The target is a ferric uptake regulator family protein from Alteromonadaceae.

Target sequence: MNTMDARDFIQIAKNICEKTGSRLTETRQHMLEVLFTVETPKSAYELTDDYNRLVNSPIMAMSVYRILNFLASIRLVHHLHSINKYIICKHPIGRSEDQVPLFLICTSCQQIEEVAIAADLIYALSDHAESRGFISAGSQIELNSLCKKCQSNIHQHSPGDFNGQNPTNK

Starting minibinder sequence: GEVEREFFRLFLRYQETGDPKEFARFVAENNAFKLLEDLVDKGLMSMNDFEIVIKEAFRQFPSEETKDLPFFQ

Folding the sequences together gives this model.
Amino acid sequence: MNTMDARDFIQIAKNICEKTGSRLTETRQHMLEVLFTVETPKSAYELTDDYNRLVNSPIMAMSVYRILNFLASIRLVHHLHSINKYIICKHPIGRSEDQVPLFLICTSCQQIEEVAIAADLIYALSDHAESRGFISAGSQIELNSLCKKCQSNIHQHSPGDFNGQNPTNK
Amino acid sequence: GEVEREFFRLFLRYQETGDPKEFARFVAENNAFKLLEDLVDKGLMSMNDFEIVIKEAFRQFPSEETKDLPFFQ
Repeated sequence: MNTMDARDFIQIAKNICEKTGSRLTETRQHMLEVLFTVETPKSAYELTDDYNRLVNSPIMAMSVYRILNFLASIRLVHHLHSINKYIICKHPIGRSEDQVPLFLICTSCQQIEEVAIAADLIYALSDHAESRGFISAGSQIELNSLCKKCQSNIHQHSPGDFNGQNPTNK
Repeated sequence: GEVEREFFRLFLRYQETGDPKEFARFVAENNAFKLLEDLVDKGLMSMNDFEIVIKEAFRQFPSEETKDLPFFQ
């Protein structure tokens, strides 16, 4: 499902802004275009550098934080709180009201996989938290993981390294 | 440098007082957002405190972009 280009995404963003009574300003559009170009999660500061390199109109870091908070509020961008980084939303029009995002975050390379899961899972987690006296208001799940590529790096060891054999002593 | 030293001094004061006003102003005026992100990345500042400081910076330096944010009425 890799068929959406930046022009299609920008048109979707314009439609969403129109429906919510807001406007996709030039800087908001440029930020989406920057985010569509980058392939790994980026912090707001990293995106400030990327914006200033790719867009010939300088922007201050505070404006980038404002733009990202706006784009996240209308779900065009996801803020990954556990790593304080942002990614473009890959499903801006396909999400169901009974689903929430699960983000699988590779701790080695920060590759992100976004998965739609049943909202009942969040409710069950919240019930457990409340049974312990915590108040939980999570709307997404972020899970530290290891992607297939980084698993391959682990499996580059010789066969039998941890196959129940003891390490060789000197 | 001198900006980095003042940044950490104001961060420590924020931790002691709970008042983000001076720290947030310094961060915004000196474009010290990289240092602020570094505190979070190193586990020296919580995401909650990070958001408090950013919201206070927005409050002190309002702009067109902030009037659409859900936590600024």

All structures and binding effects here are computed rather than measured, and may be mistaken.

## F33L

The binder's F33 rests against target A61, M62 and Y65. Can a smaller leucine do the same job?

Predicted binding is weaker, so F33 stays. The model cannot place this variant reliably, but leucine may fill the hydrophobic patch less fully than an aromatic ring.

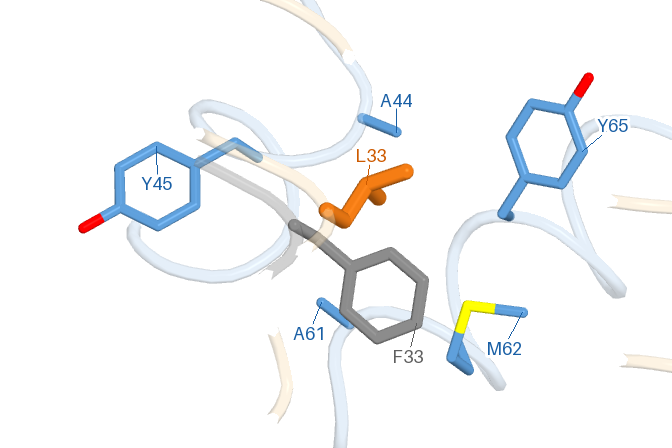
F33L, with the old side chain in gray, the new in orange, and target A44, Y45, A61, M62 and Y65 in blue. Here and below, any dashes link polar atoms that lie close in one sampled model; only those that persist from model to model count as bonds in the text.

## K55R

K55, in the binder's fourth helix, has no lasting contact with the target. What happens when it becomes arginine?

The prediction is essentially unchanged, and lysine remains. Arginine keeps the positive charge and likewise finds no steady partner.

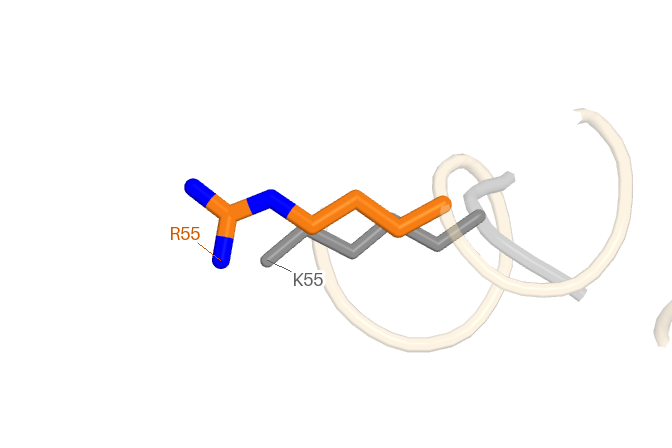
K55R, with no target residue near enough to draw.

## E37K/P70L

Binder E37 hydrogen-bonds to target S43 and Y65 and to the backbone of A44 and Y45, while binder P70 touches target S73. How does a variant with lysine at 37 and leucine at 70 fare?

It is less likely to bind, by the model, and is dropped. Its placement is uncertain. Lysine's side chain cannot accept hydrogen bonds as glutamate's does, a plausible cause, though either swap could be responsible.

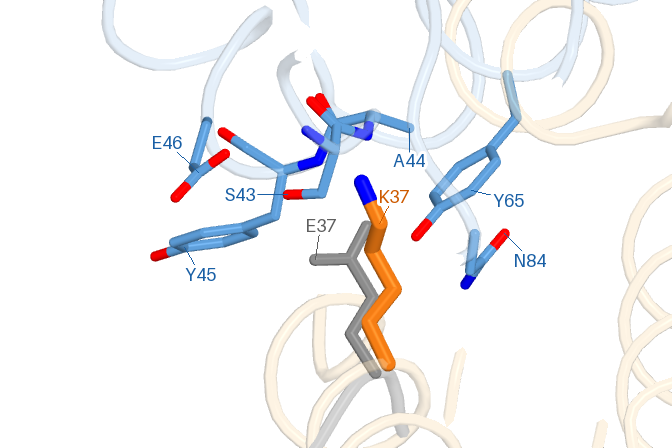
E37K laid onto the earlier design's pose, near target S43, A44, Y45 and Y65.

## S63E

From a binder loop, S63 lies against target R66 and hydrogen-bonds to it. What does a longer, negatively charged glutamate do here?

The swap is expected to enhance affinity, making this the best design so far. E63 only grazes R66, but the binder shifts: its E51 gains a hydrogen bond to target H81 and its F58 meets target N69, while its E65 loses links to target T27, R28 and R66. The benefit may come from this repositioning or from general attraction to the arginine.

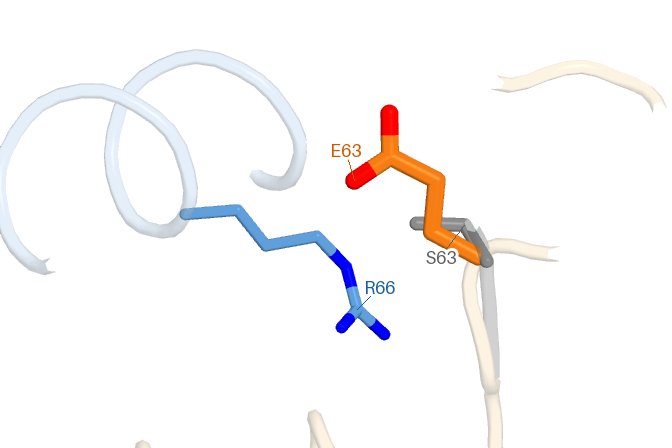
S63E beside target R66.

## F58I/T66D

Binder F58 now contacts target M62, Y65, R66 and N69, whereas binder T66 has no steady partner. What follows from trading the ring for isoleucine and the threonine for aspartate?

Predicted binding is much stronger, and both swaps are carried forward. The binder shifts again, with I58 against target R66 and D66 forming a salt bridge to it. Binder D68 also regains its salt bridge to target R28 and its contact with target F70. Pairing acids with arginines probably helps, but neither swap can be credited alone.

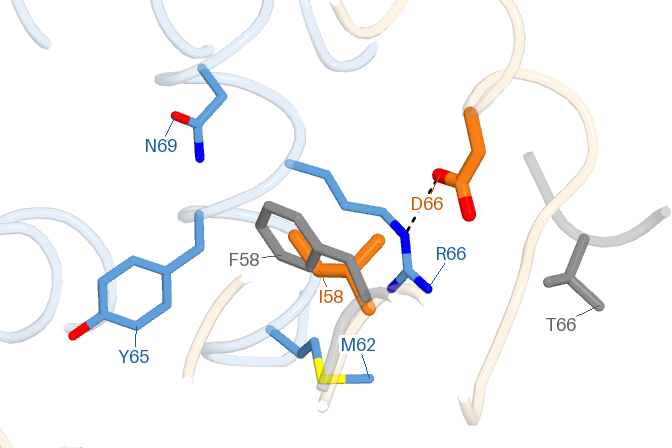
F58I/T66D with target M62, Y65, R66 and N69.

## D68T

In the binder's fifth helix, D68 pairs with target R28 and touches target F70. Will a neutral threonine serve?

This is expected to reduce affinity, so aspartate is retained. T68 makes no lasting contact, and binder L69, P70 and F71 lose their contacts with target N69 and S73. The salt bridge seems to hold this whole stretch in place.

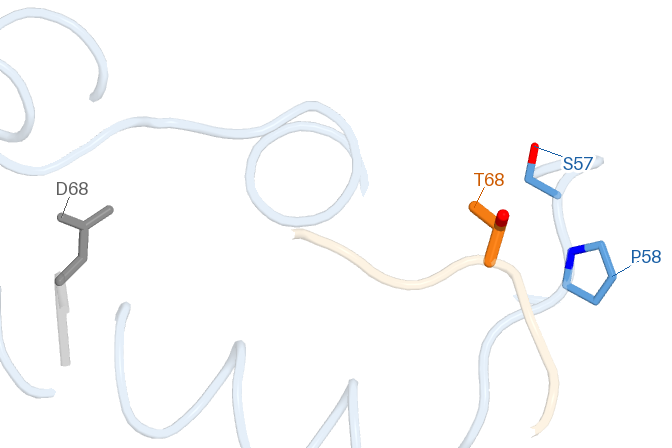
D68T, with the old binder laid onto the new pose and target S57 and P58 drawn.

## F71W

F71, in a loop near the binder's end, leans on target N69. How does the larger tryptophan compare?

By the model, the variant is more likely to bind, and it becomes the best design so far. W71 hydrogen-bonds to target N69. Tryptophan is still aromatic but adds a ring NH, which may suit this polar partner.

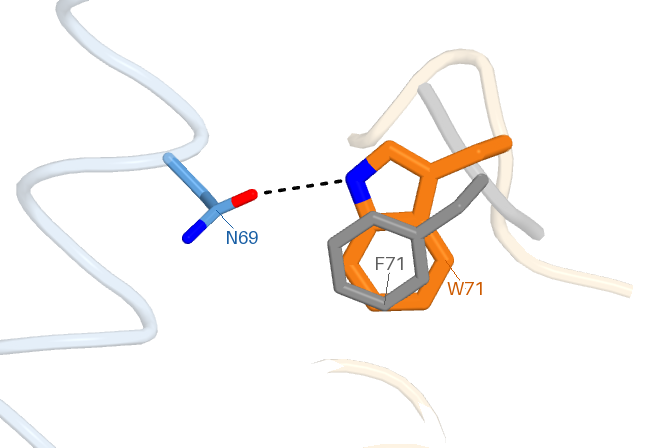
F71W next to target N69.

## A57W

A57, in the binder's fourth helix, only brushes target M62. What would tryptophan bring to this position?

Predicted binding is far weaker, and alanine stays. W57 does reach target M62 and Y65, so the contacts alone do not explain the loss. Its bulk may crowd a patch that binder F33 already occupies.

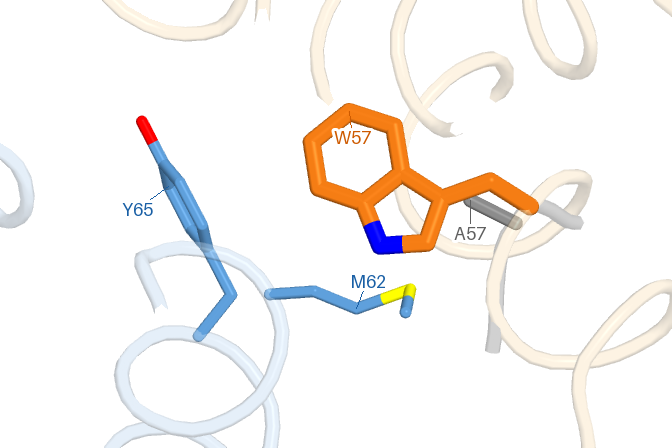
A57W with target M62 and Y65.

## E65D

Binder E65 lies against target R28 and hydrogen-bonds to it through the binder's backbone. Does shortening it to aspartate matter?

Expected affinity is about the same, and the swap is not adopted. D65 loses the packing but keeps the hydrogen bond, suggesting that side-chain length matters little here.

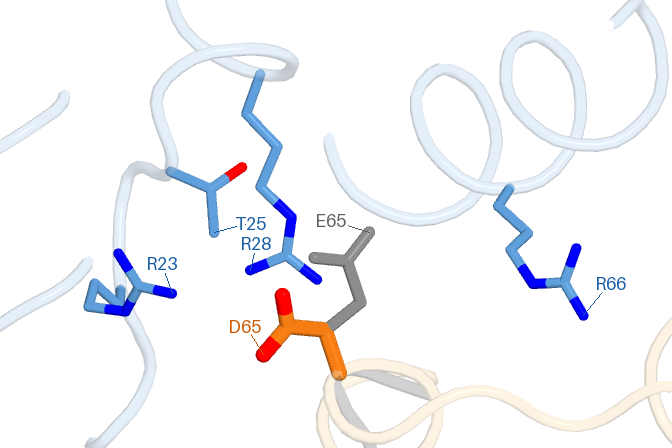
E65D among target R23, T25, R28 and R66.

## F33I

In the binder's third helix, F33 still covers target A61, M62 and Y65. Can a branched isoleucine take its place?

The model finds this variant much less likely to bind, so it is set aside. I33 touches the same residues, and binder E65 gains contact with target T25. However, binder E37 loses its hydrogen bond to target A44, and binder V40 and F61 part from target N84 and M62. The flat ring may set the spacing for nearby contacts.

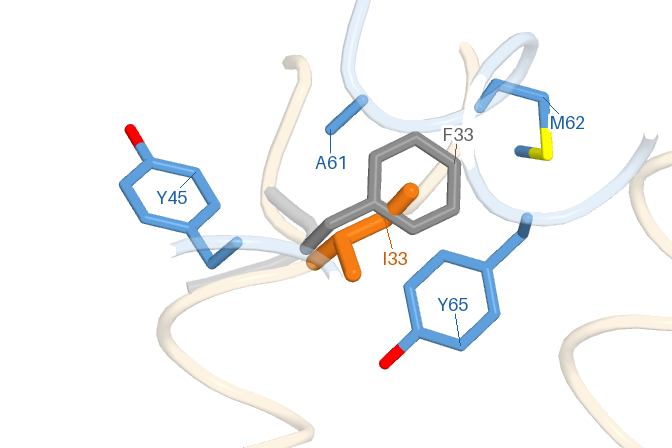
F33I facing target Y45, A61, M62 and Y65.

## F33M/E63Q

Binder F33 occupies that same patch, and in the best design so far binder E63 has a salt bridge to target R66. What if they become flexible methionine and neutral glutamine?

The pair is expected to reduce affinity sharply, and neither is kept. M33 reaches the ring's partners, while Q63 touches target R66 without a salt bridge. Binder N31 meets target M60, but the contacts lost with F33I disappear again. That repetition points to the missing ring, although the missing charge may contribute.

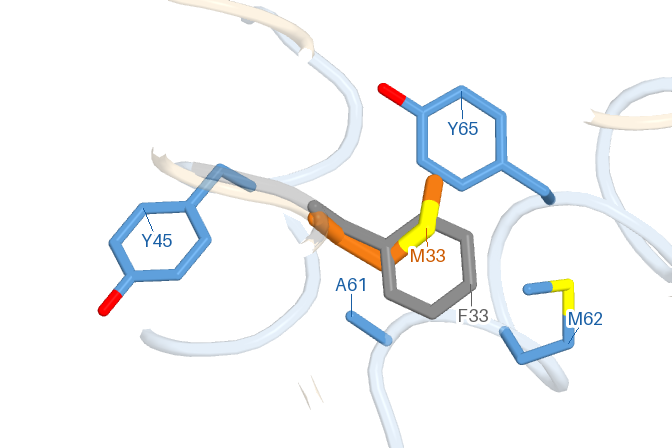
F33M with target Y45, A61, M62 and Y65.

## F50N

The binder's F50 sits against target Y65. What is the effect of exchanging this ring for a small, polar asparagine?

Predicted binding hardly moves, and F50 remains. N50 leaves Y65 and only skims target N84. This ring appears dispensable, perhaps because binder F33 and I54 also cover the tyrosine.

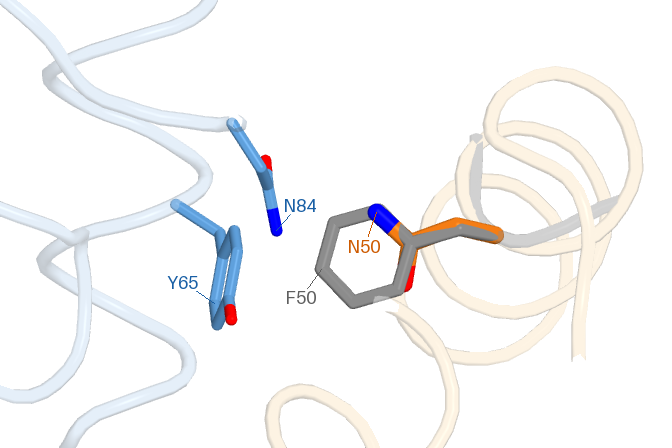
F50N near target Y65 and N84.

## E51D

Binder E51 now makes only glancing contact with target H79 and H81. Does a shorter acid change anything?

The variant is about as likely to bind, by the model, so glutamate stays. D51 is just as loosely associated with the histidines, which suggests a peripheral position.

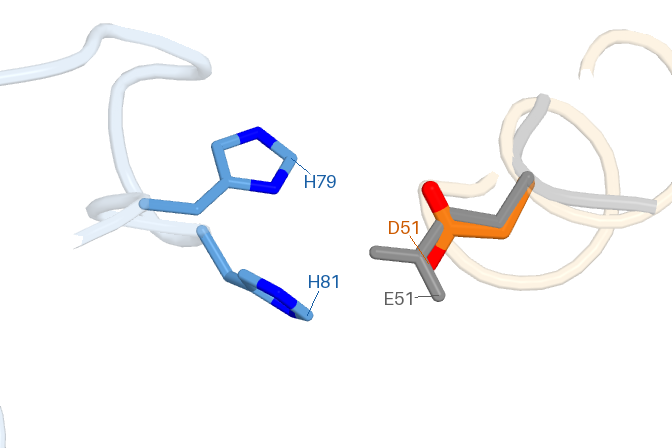
E51D alongside target H79 and H81.

## N31D

N31, in a binder loop, lightly touches target M60 and A61. How is aspartate, similar in shape but charged, received?

There is no real change in predicted affinity, and the swap is left out. D31 keeps the same faint contacts, and binder I58 gains one with target M62. Neither M60 nor A61 offers a positive charge, which may be why the acid adds nothing.

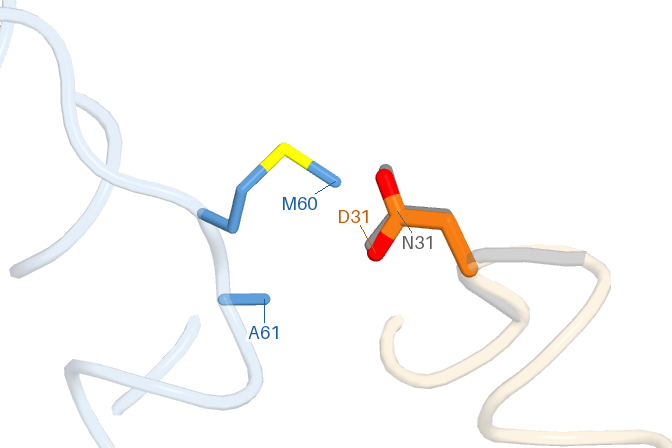
N31D close to target M60 and A61.

## E37L/E65K

Binder E37 hydrogen-bonds to target S43, A44, Y45 and Y65, and binder E65 lies against target R28. What comes of replacing these acids with leucine and lysine, respectively?

Binding is predicted to be far weaker, and both glutamates stay. The model gives no dependable arrangement for the complex. Leucine's side chain cannot hydrogen-bond, and lysine may repel R28, but their effects cannot be separated.

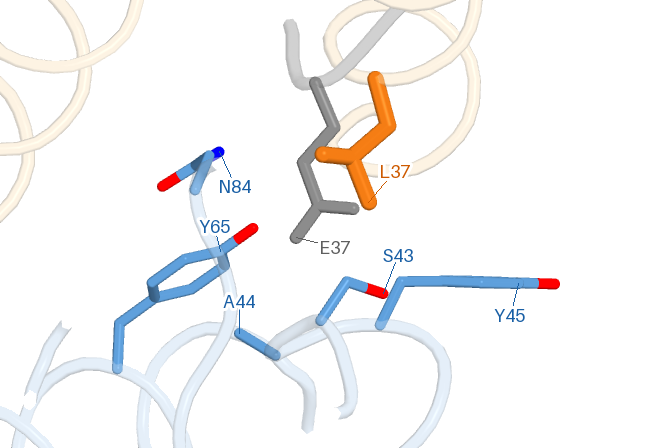
E37L surrounded by target S43, A44, Y45, Y65 and N84.

## D66I

The binder's D66 forms a salt bridge with the target's R66. How does hydrophobic isoleucine perform instead?

A large drop in affinity is expected, so D66 is kept. I66 contacts target M60 and M62, and binder F72 also reaches M60. Meanwhile binder V40 leaves target N84, and target R28 loses its hydrogen bond to binder E65 and its packing with binder D68. The new hydrophobic contacts apparently cannot replace the charge pair.

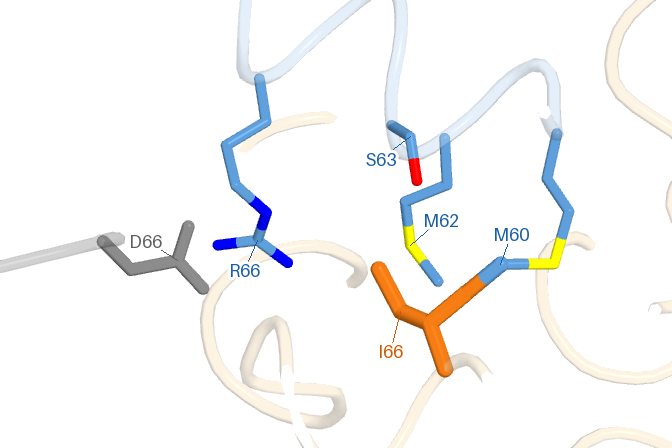
D66I, with the old binder laid onto the new pose, near target M60, M62, S63 and R66.

## L69G

From a binder loop, L69 nestles against target N69 and F70. What happens when glycine removes its side chain?

The variant is far less likely to bind, by the model, and leucine stays. G69 scarcely reaches target R28 and F70. Binder E63 gains a hydrogen bond to target S63, but binder D68 loses its packing against R28 and F70, and binder W71 its bond to target N69. Leucine probably supplies hydrophobic contact and steadies a loop that glycine would loosen.

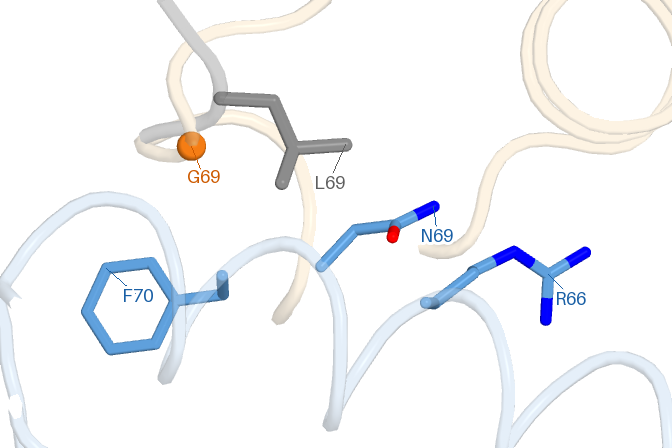
L69G with target R66, N69 and F70.

## What the target favors

The best design overall carries F58I/S63E/T66D/F71W. Its predicted binding is much stronger than the starting design's, and its interface is modelled with confidence.

Final sequence: GEVEREFFRLFLRYQETGDPKEFARFVAENNAFKLLEDLVDKGLMSMNDFEIVIKEAIRQFPEEEDKDLPWFQ

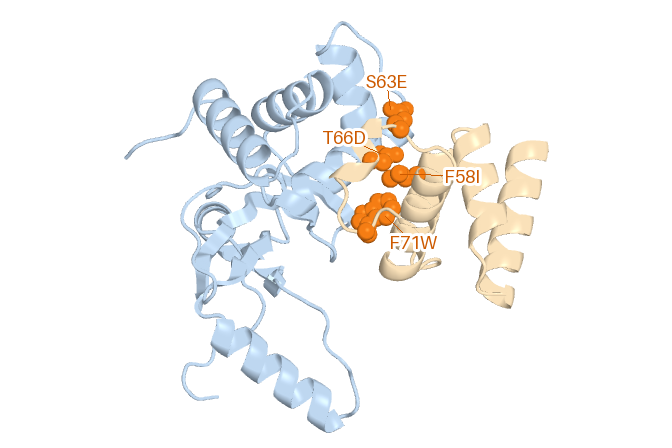
The whole final complex, with the target in pale blue, the binder in pale orange and the side chains changed from the start as orange spheres.

The predictions favor phenylalanine at binder position 33, against target A61, M62 and Y65. They also appear to favor glutamate at 37, hydrogen-bonding to target S43, A44, Y45 and Y65, although it was only changed alongside other swaps.

The target's arginines call for acids: binder E63 and D66 for R66, and binder D68 for R28. Binder I58 also lies against R66, though its own contribution is unknown. In the binder's last loop, the model prefers leucine at 69 against target N69 and F70, and tryptophan at 71 for a hydrogen bond to N69.

The swaps tried at binder positions 31, 50, 51 and 55, along with E65D, make little predicted difference. The model disfavors non-aromatic replacements at 33, a bulky residue at 57, loss of charge at 66 or 68, and glycine at 69.